The target is single-stranded DNA-binding protein.

Target sequence: MEMIARVTIRGAKTWVGNMDGKQLDTGKIYTDVELRGEDSKGTCTQELKCESSAVVKAIIHNPFPFIAEVSMVETSNGKDKGGQKVVTSIKPLQRAEAEPKKA

Starting nanobody, numbered sequentially along the chain: QVQLVESGGGLVQAGGSLRLSCAASGSFFRIIEMGWYRQAPGKERELVAAIDDGGNTEYADSVKGRFTISRDNAKNTVYLQMNSLKPEDTAVYYCNFGLEQDIGGGVLEIEYWGKGTPVTVSS

Every structure and outcome here reflects a prediction model's reading of the interface, and none is a laboratory measurement.

## Candidate 1: D102E

D102E, in the binder's CDR3 loop, is predicted to improve binding. The original aspartate only grazes target K85, and the longer glutamate has no consistent partner. Binder G105 also loses its backbone hydrogen bond to target Q46, so the contacts do not explain the gain. This candidate becomes the parent sequence.

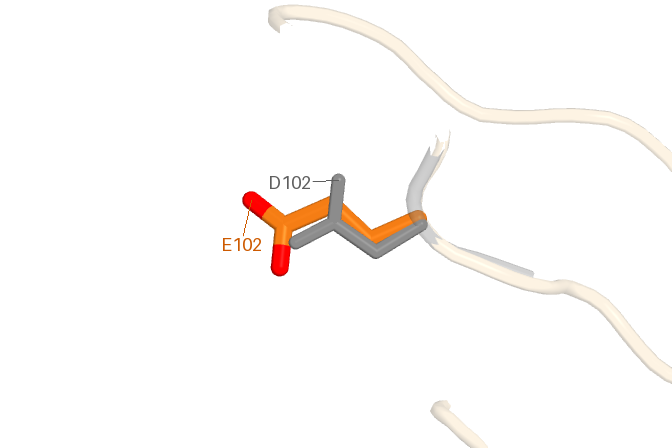
Close-up of D102E, with the old side chain gray and the new one orange; target residues, blue in these views, are too distant to appear here. Here and below, any dashes link polar atoms that lie close in one sampled model; some don't hold up in repeat predictions, and the text doesn't count them.

## Candidate 2: G106S

Further along CDR3, G106S is predicted to impair binding severely. The glycine lightly brushes target V33, E34 and L35, whereas with serine the binder has no reliable placement. Glycine may allow a backbone bend or a close approach that even a small side chain hinders. The edit is dropped.

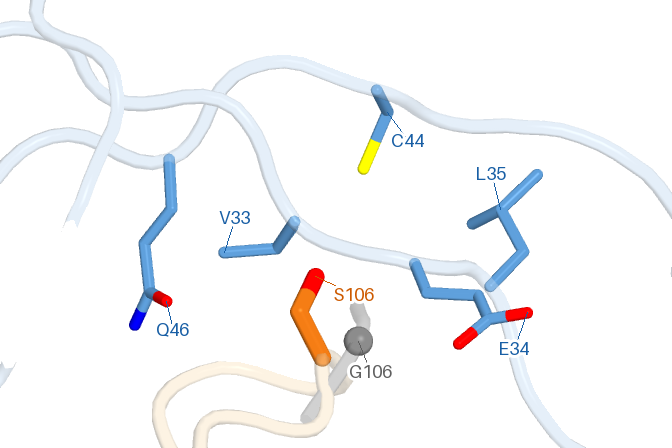
G106S beside target V33, E34, L35, C44 and Q46.

## Candidate 3: G106M

A large predicted impairment of binding follows from G106M. Methionine offers a flexible, nonpolar side chain where glycine skims target V33 to L35, but the modelled complex becomes uncertain. Since serine has the same effect, room or backbone shape probably matters more than polarity. The parent sequence keeps G106.

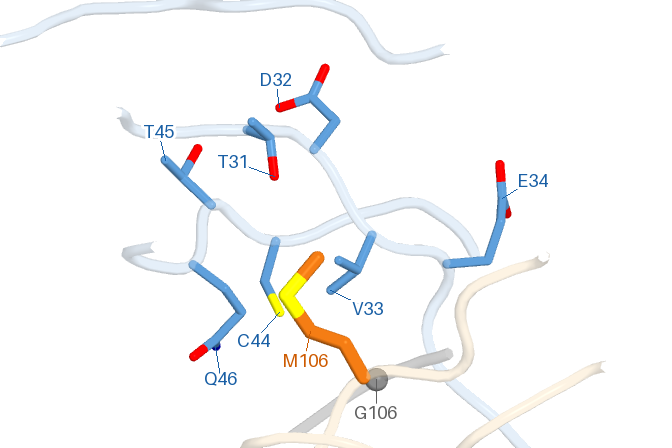
G106M overlaid on the parent's pose, near target T31 to E34 and C44 to Q46.

## Candidate 4: V107N

The CDR3 edit V107N is predicted to impair binding. Valine forms a backbone-to-backbone hydrogen bond with target E34 and rests against E34 and R36. Asparagine keeps the bond and the R36 contact but loses the packing on E34. Valine's branched, nonpolar side chain likely fits better against the carbon stems of these charged residues, and it stays.

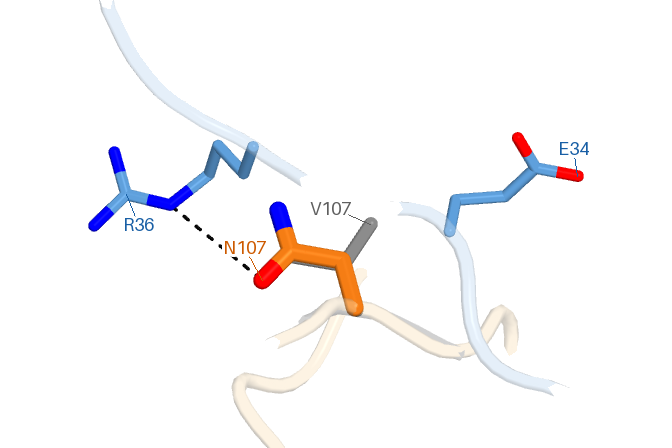
V107N with target E34 and R36.

## Candidate 5: I110V

I110V shortens a CDR3 side chain by one carbon and is predicted to impair binding sharply. Isoleucine reaches target M3, M72 and K85, while valine reaches only the methionines. Binder Q101 also loses touch with K85, and new packing of binder E111 on target I4 does not compensate. Isoleucine's extra length appears necessary to fill this site, so the parent sequence retains it.

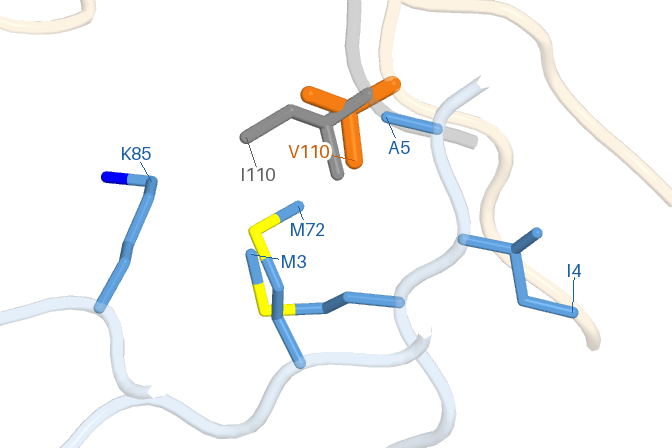
I110V among target M3, I4, A5, M72 and K85.

## Candidate 6: Y112L

With Y112L, at the end of CDR3, predicted binding is greatly impaired. Leucine still lies against target M1 and M3, as tyrosine does, but its neighbours suffer. Binder I110 loses target M72 and K85, and binder W113 loses its backbone hydrogen bond with target E2. The broad aromatic ring may hold this whole stretch in position. Tyrosine is kept.

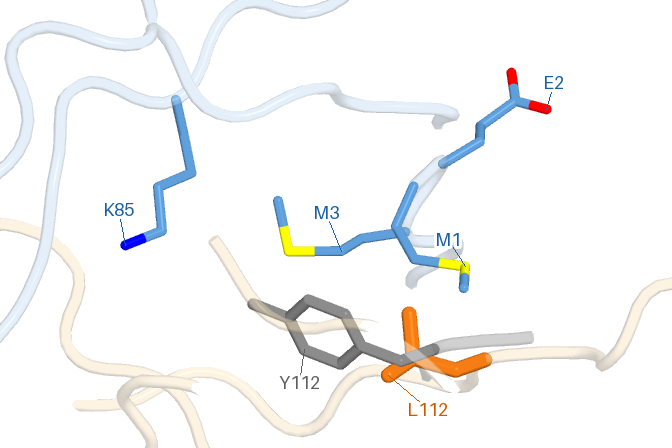
Y112L next to target M1, E2, M3 and K85.

## Candidate 7: G106D

G106D is predicted to impair binding heavily. In place of glycine's light contact with target V33 to L35, there is no dependable binding arrangement. Charge repulsion from target E34 could contribute, but uncharged serine and methionine are also disruptive, so the simpler inference is that this position needs glycine. The edit is set aside.

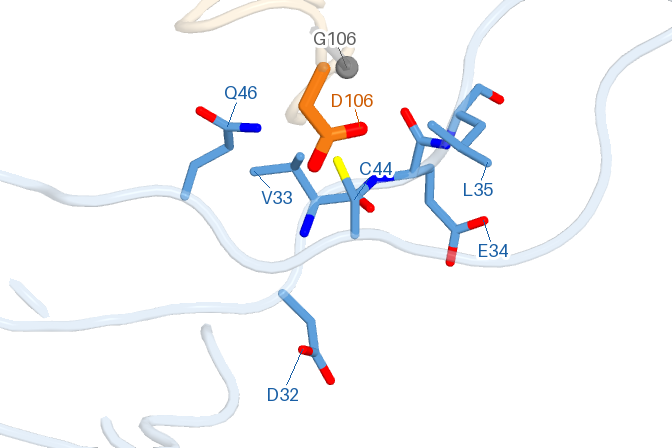
G106D superimposed on the parent's pose, with target D32 to L35, C44 and Q46.

## Candidate 8: L108E

For L108E in CDR3, the prediction is a severe impairment of binding. Leucine sits on target A5 and V7, small nonpolar strand residues, and with glutamate the binder finds no convincing position. Burying a charge there would probably cost water interactions with little in return. L108 remains.

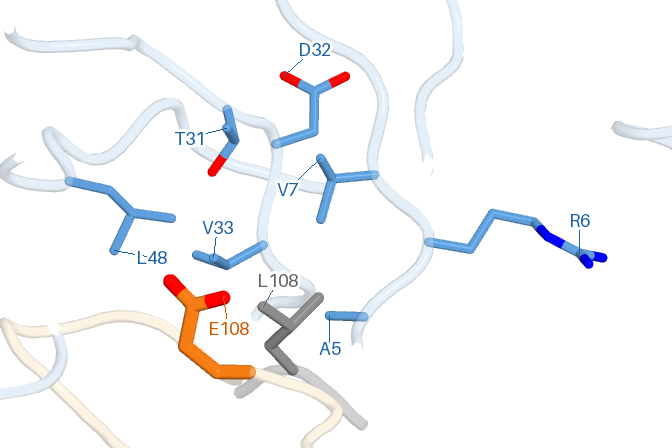
L108E placed on the parent's pose, near target A5 to V7, T31 to V33 and L48.

## Candidate 9: I103D

Another CDR3 edit, I103D, is predicted to impair binding markedly. In the parent sequence, isoleucine leans on target V33 and Q46, but the aspartate version cannot be placed with confidence. A short, charged side chain is likely a poor cover for V33. The candidate is discarded.

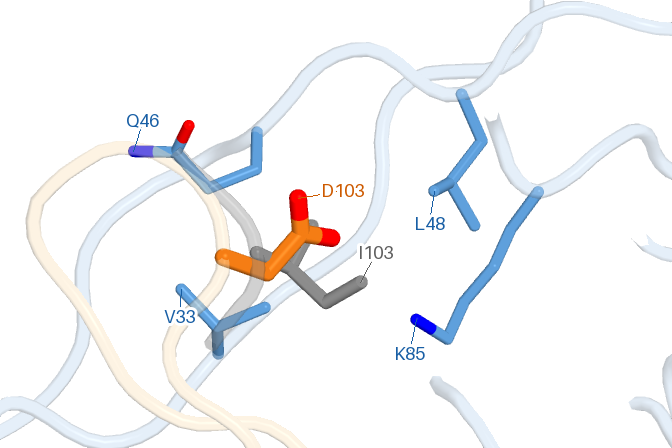
I103D with target V33, Q46, L48 and K85.

## Candidate 10: E111S

E111S leaves predicted binding essentially unchanged. Both glutamate and serine at this CDR3 position make a backbone-to-backbone hydrogen bond with target I4. That bond does not require a particular side chain, which may explain the tolerance. The parent sequence stays as it is.

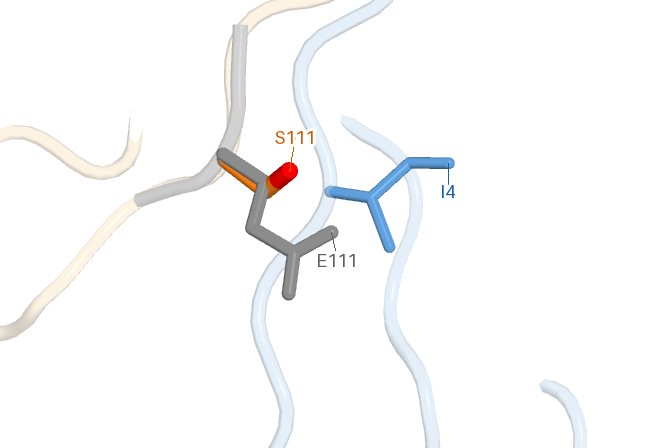
E111S opposite target I4.

## Candidate 11: Y112K

Binding is predicted to be strongly impaired by Y112K. Tyrosine's packing on target M1 and M3 gives way to an uncertain complex. Lysine is long, but it is charged and lacks a flat face. Together with the leucine result, this suggests that the methionines favor a ring. The edit is not kept.

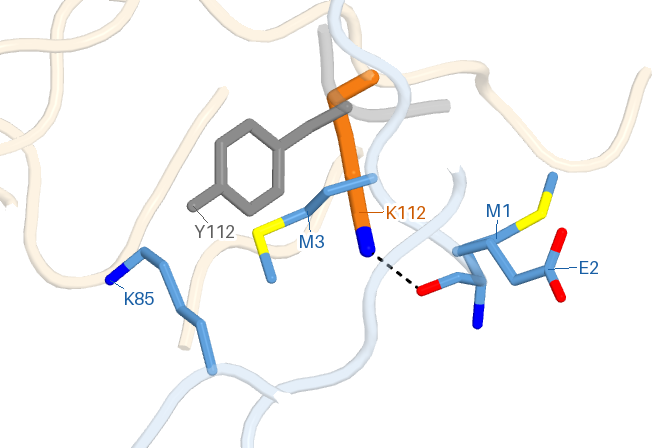
Y112K alongside target M1, E2, M3 and K85.

## Candidate 12: L108F

L108F is predicted to impair binding substantially. Phenylalanine preserves the nonpolar character that leucine presents to target A5 and V7, yet no trustworthy placement emerges. Shape therefore seems to matter as well, and a rigid ring may not fit the space. Leucine stays.

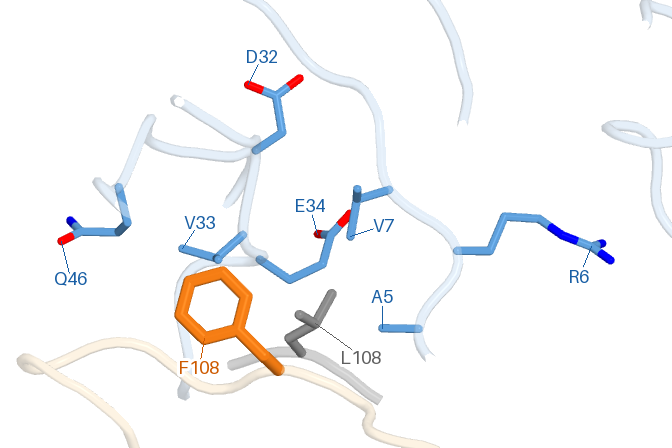
L108F overlaid on the parent's pose, among target A5 to V7, D32 to E34 and Q46.

## Candidate 13: L108Y

The prediction for L108Y is greatly impaired binding. Leucine's contact with target A5 and V7 is again replaced by an unresolved arrangement. Taken with glutamate and phenylalanine, tyrosine points to a site that prefers a medium-sized aliphatic side chain. The parent sequence is unchanged.

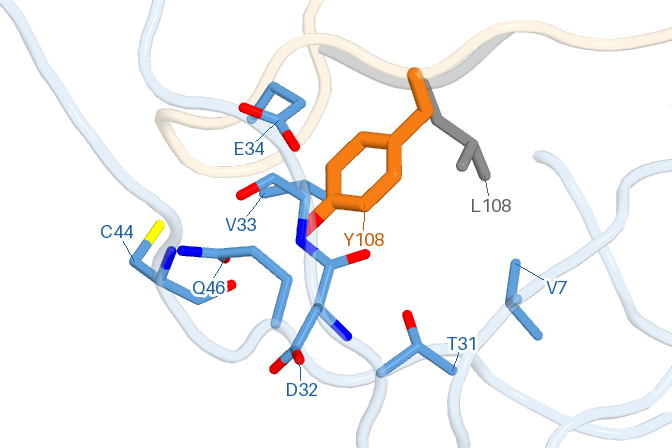
L108Y laid over the parent's pose, near target V7, T31 to E34, C44 and Q46.

## Candidate 14: E111V

E111V is predicted to improve binding. Valine makes the same backbone hydrogen bond with target I4 as glutamate, so the contacts show no clear cause. Removing the charge seems insufficient, given that serine makes little difference. Valine's preference for an extended strand shape may steady the pairing. The parent sequence now carries D102E and E111V.

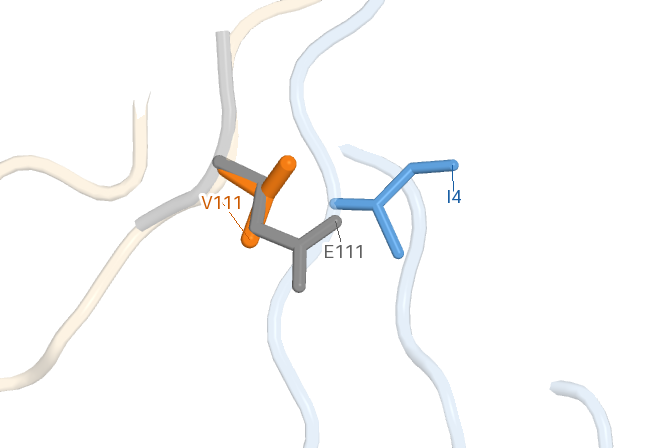
E111V opposite target I4.

## Candidate 15: G105I

In CDR3, G105I is predicted to improve binding. Glycine only brushes target L35 and Q46, whereas isoleucine packs against L35 and C44 and makes a backbone hydrogen bond to Q46. Covering this nonpolar patch apparently outweighs the loss of a salt bridge between binder E100 and target R36. Unlike position 106, this site has room for a side chain, and the edit joins the parent sequence.

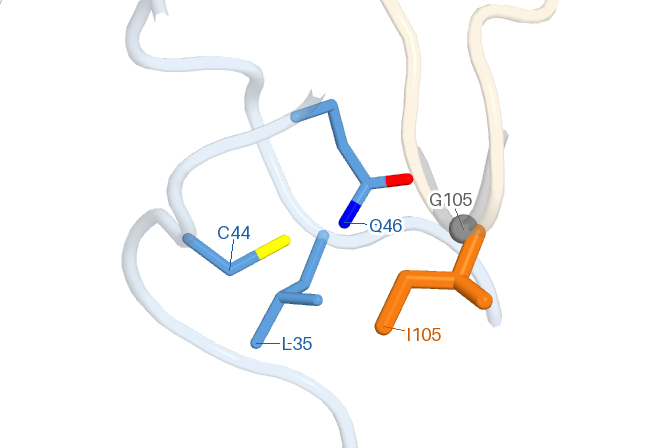
G105I with target L35, C44 and Q46.

## Candidate 16: F29L

F29L, in CDR1, has no appreciable effect on predicted binding. Phenylalanine rests against target R36, which leucine scarcely reaches. Binder I103 also loses its packing on target L48, and binder I105 its hydrogen bond to target Q46. The contacts do not explain why these losses cost so little. The parent sequence keeps F29.

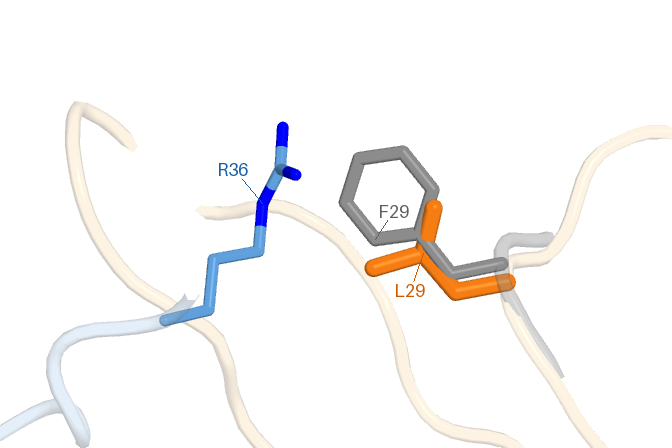
F29L beside target R36.

## Candidate 17: I103Y

I103Y is predicted to impair binding. Isoleucine here packs on target V33 and L48, while tyrosine keeps L48 but trades V33 for Q46. The salt bridge from binder E100 to target R36 returns. However, binder Q101 and L108 lose their packing on target K85 and A5, respectively, and binder I105 loses its hydrogen bond to target Q46. The bulky ring probably displaces the loop, and like aspartate it fails to replace isoleucine's fit on V33. The edit is dropped.

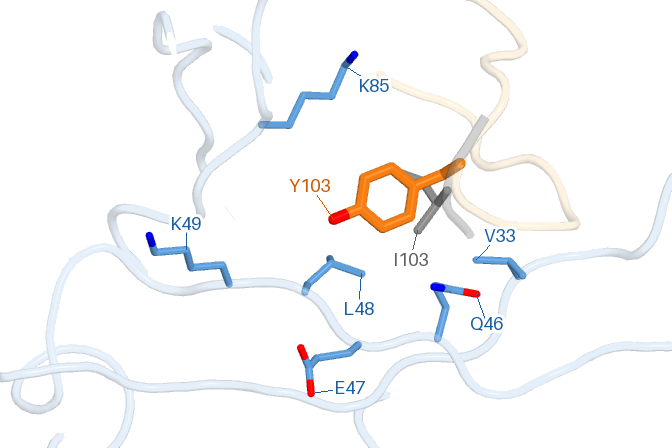
I103Y near target V33, Q46 to K49 and K85.

## What the target wants

The best design is candidate 15, which combines D102E, G105I and E111V. It has a confidently modelled interface and is predicted to bind far better than the starting nanobody.

Final sequence: QVQLVESGGGLVQAGGSLRLSCAASGSFFRIIEMGWYRQAPGKERELVAAIDDGGNTEYADSVKGRFTISRDNAKNTVYLQMNSLKPEDTAVYYCNFGLEQEIGIGVLEIVYWGKGTPVTVSS

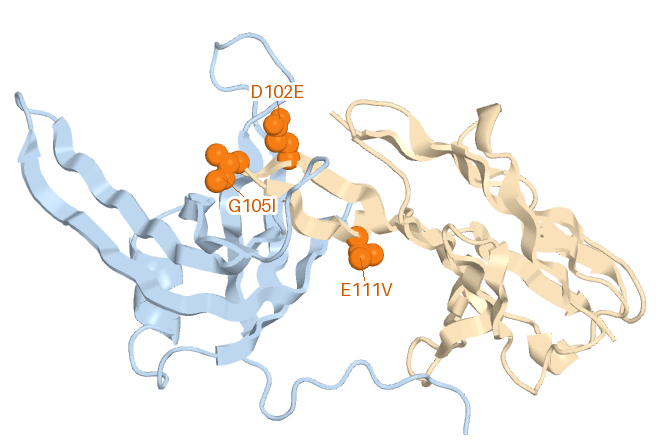
The final complex, with the target pale blue, the binder pale orange and the side chains that differ from the start as orange spheres.

The predictions favor a CDR3 that pairs its backbone with the target's strands. Binder V107 bonds to target E34, binder V111 to target I4, and the adjoining framework residue W113 to target E2. Valine is the preferred side chain among those tried at 107 and 111.

Around these bonds, the predictions favor closely fitted nonpolar side chains. Binder I103 covers target V33 and L48, I105 covers L35 and C44, and L108 covers A5 and V7. Binder I110 spans target M3, M72 and K85, while the ring of binder Y112 lies on target M1 and M3.

Glutamate is favored over aspartate at binder position 102. It forms a salt bridge with target R36 in the final model, though that contact is absent when the edit first appears. Binder position 29 tolerates leucine.

The changes to avoid, according to the predictions, are replacing G106, placing an acid or an aromatic ring at 103 or 108, putting asparagine at 107, shortening I110, and removing the ring at 112.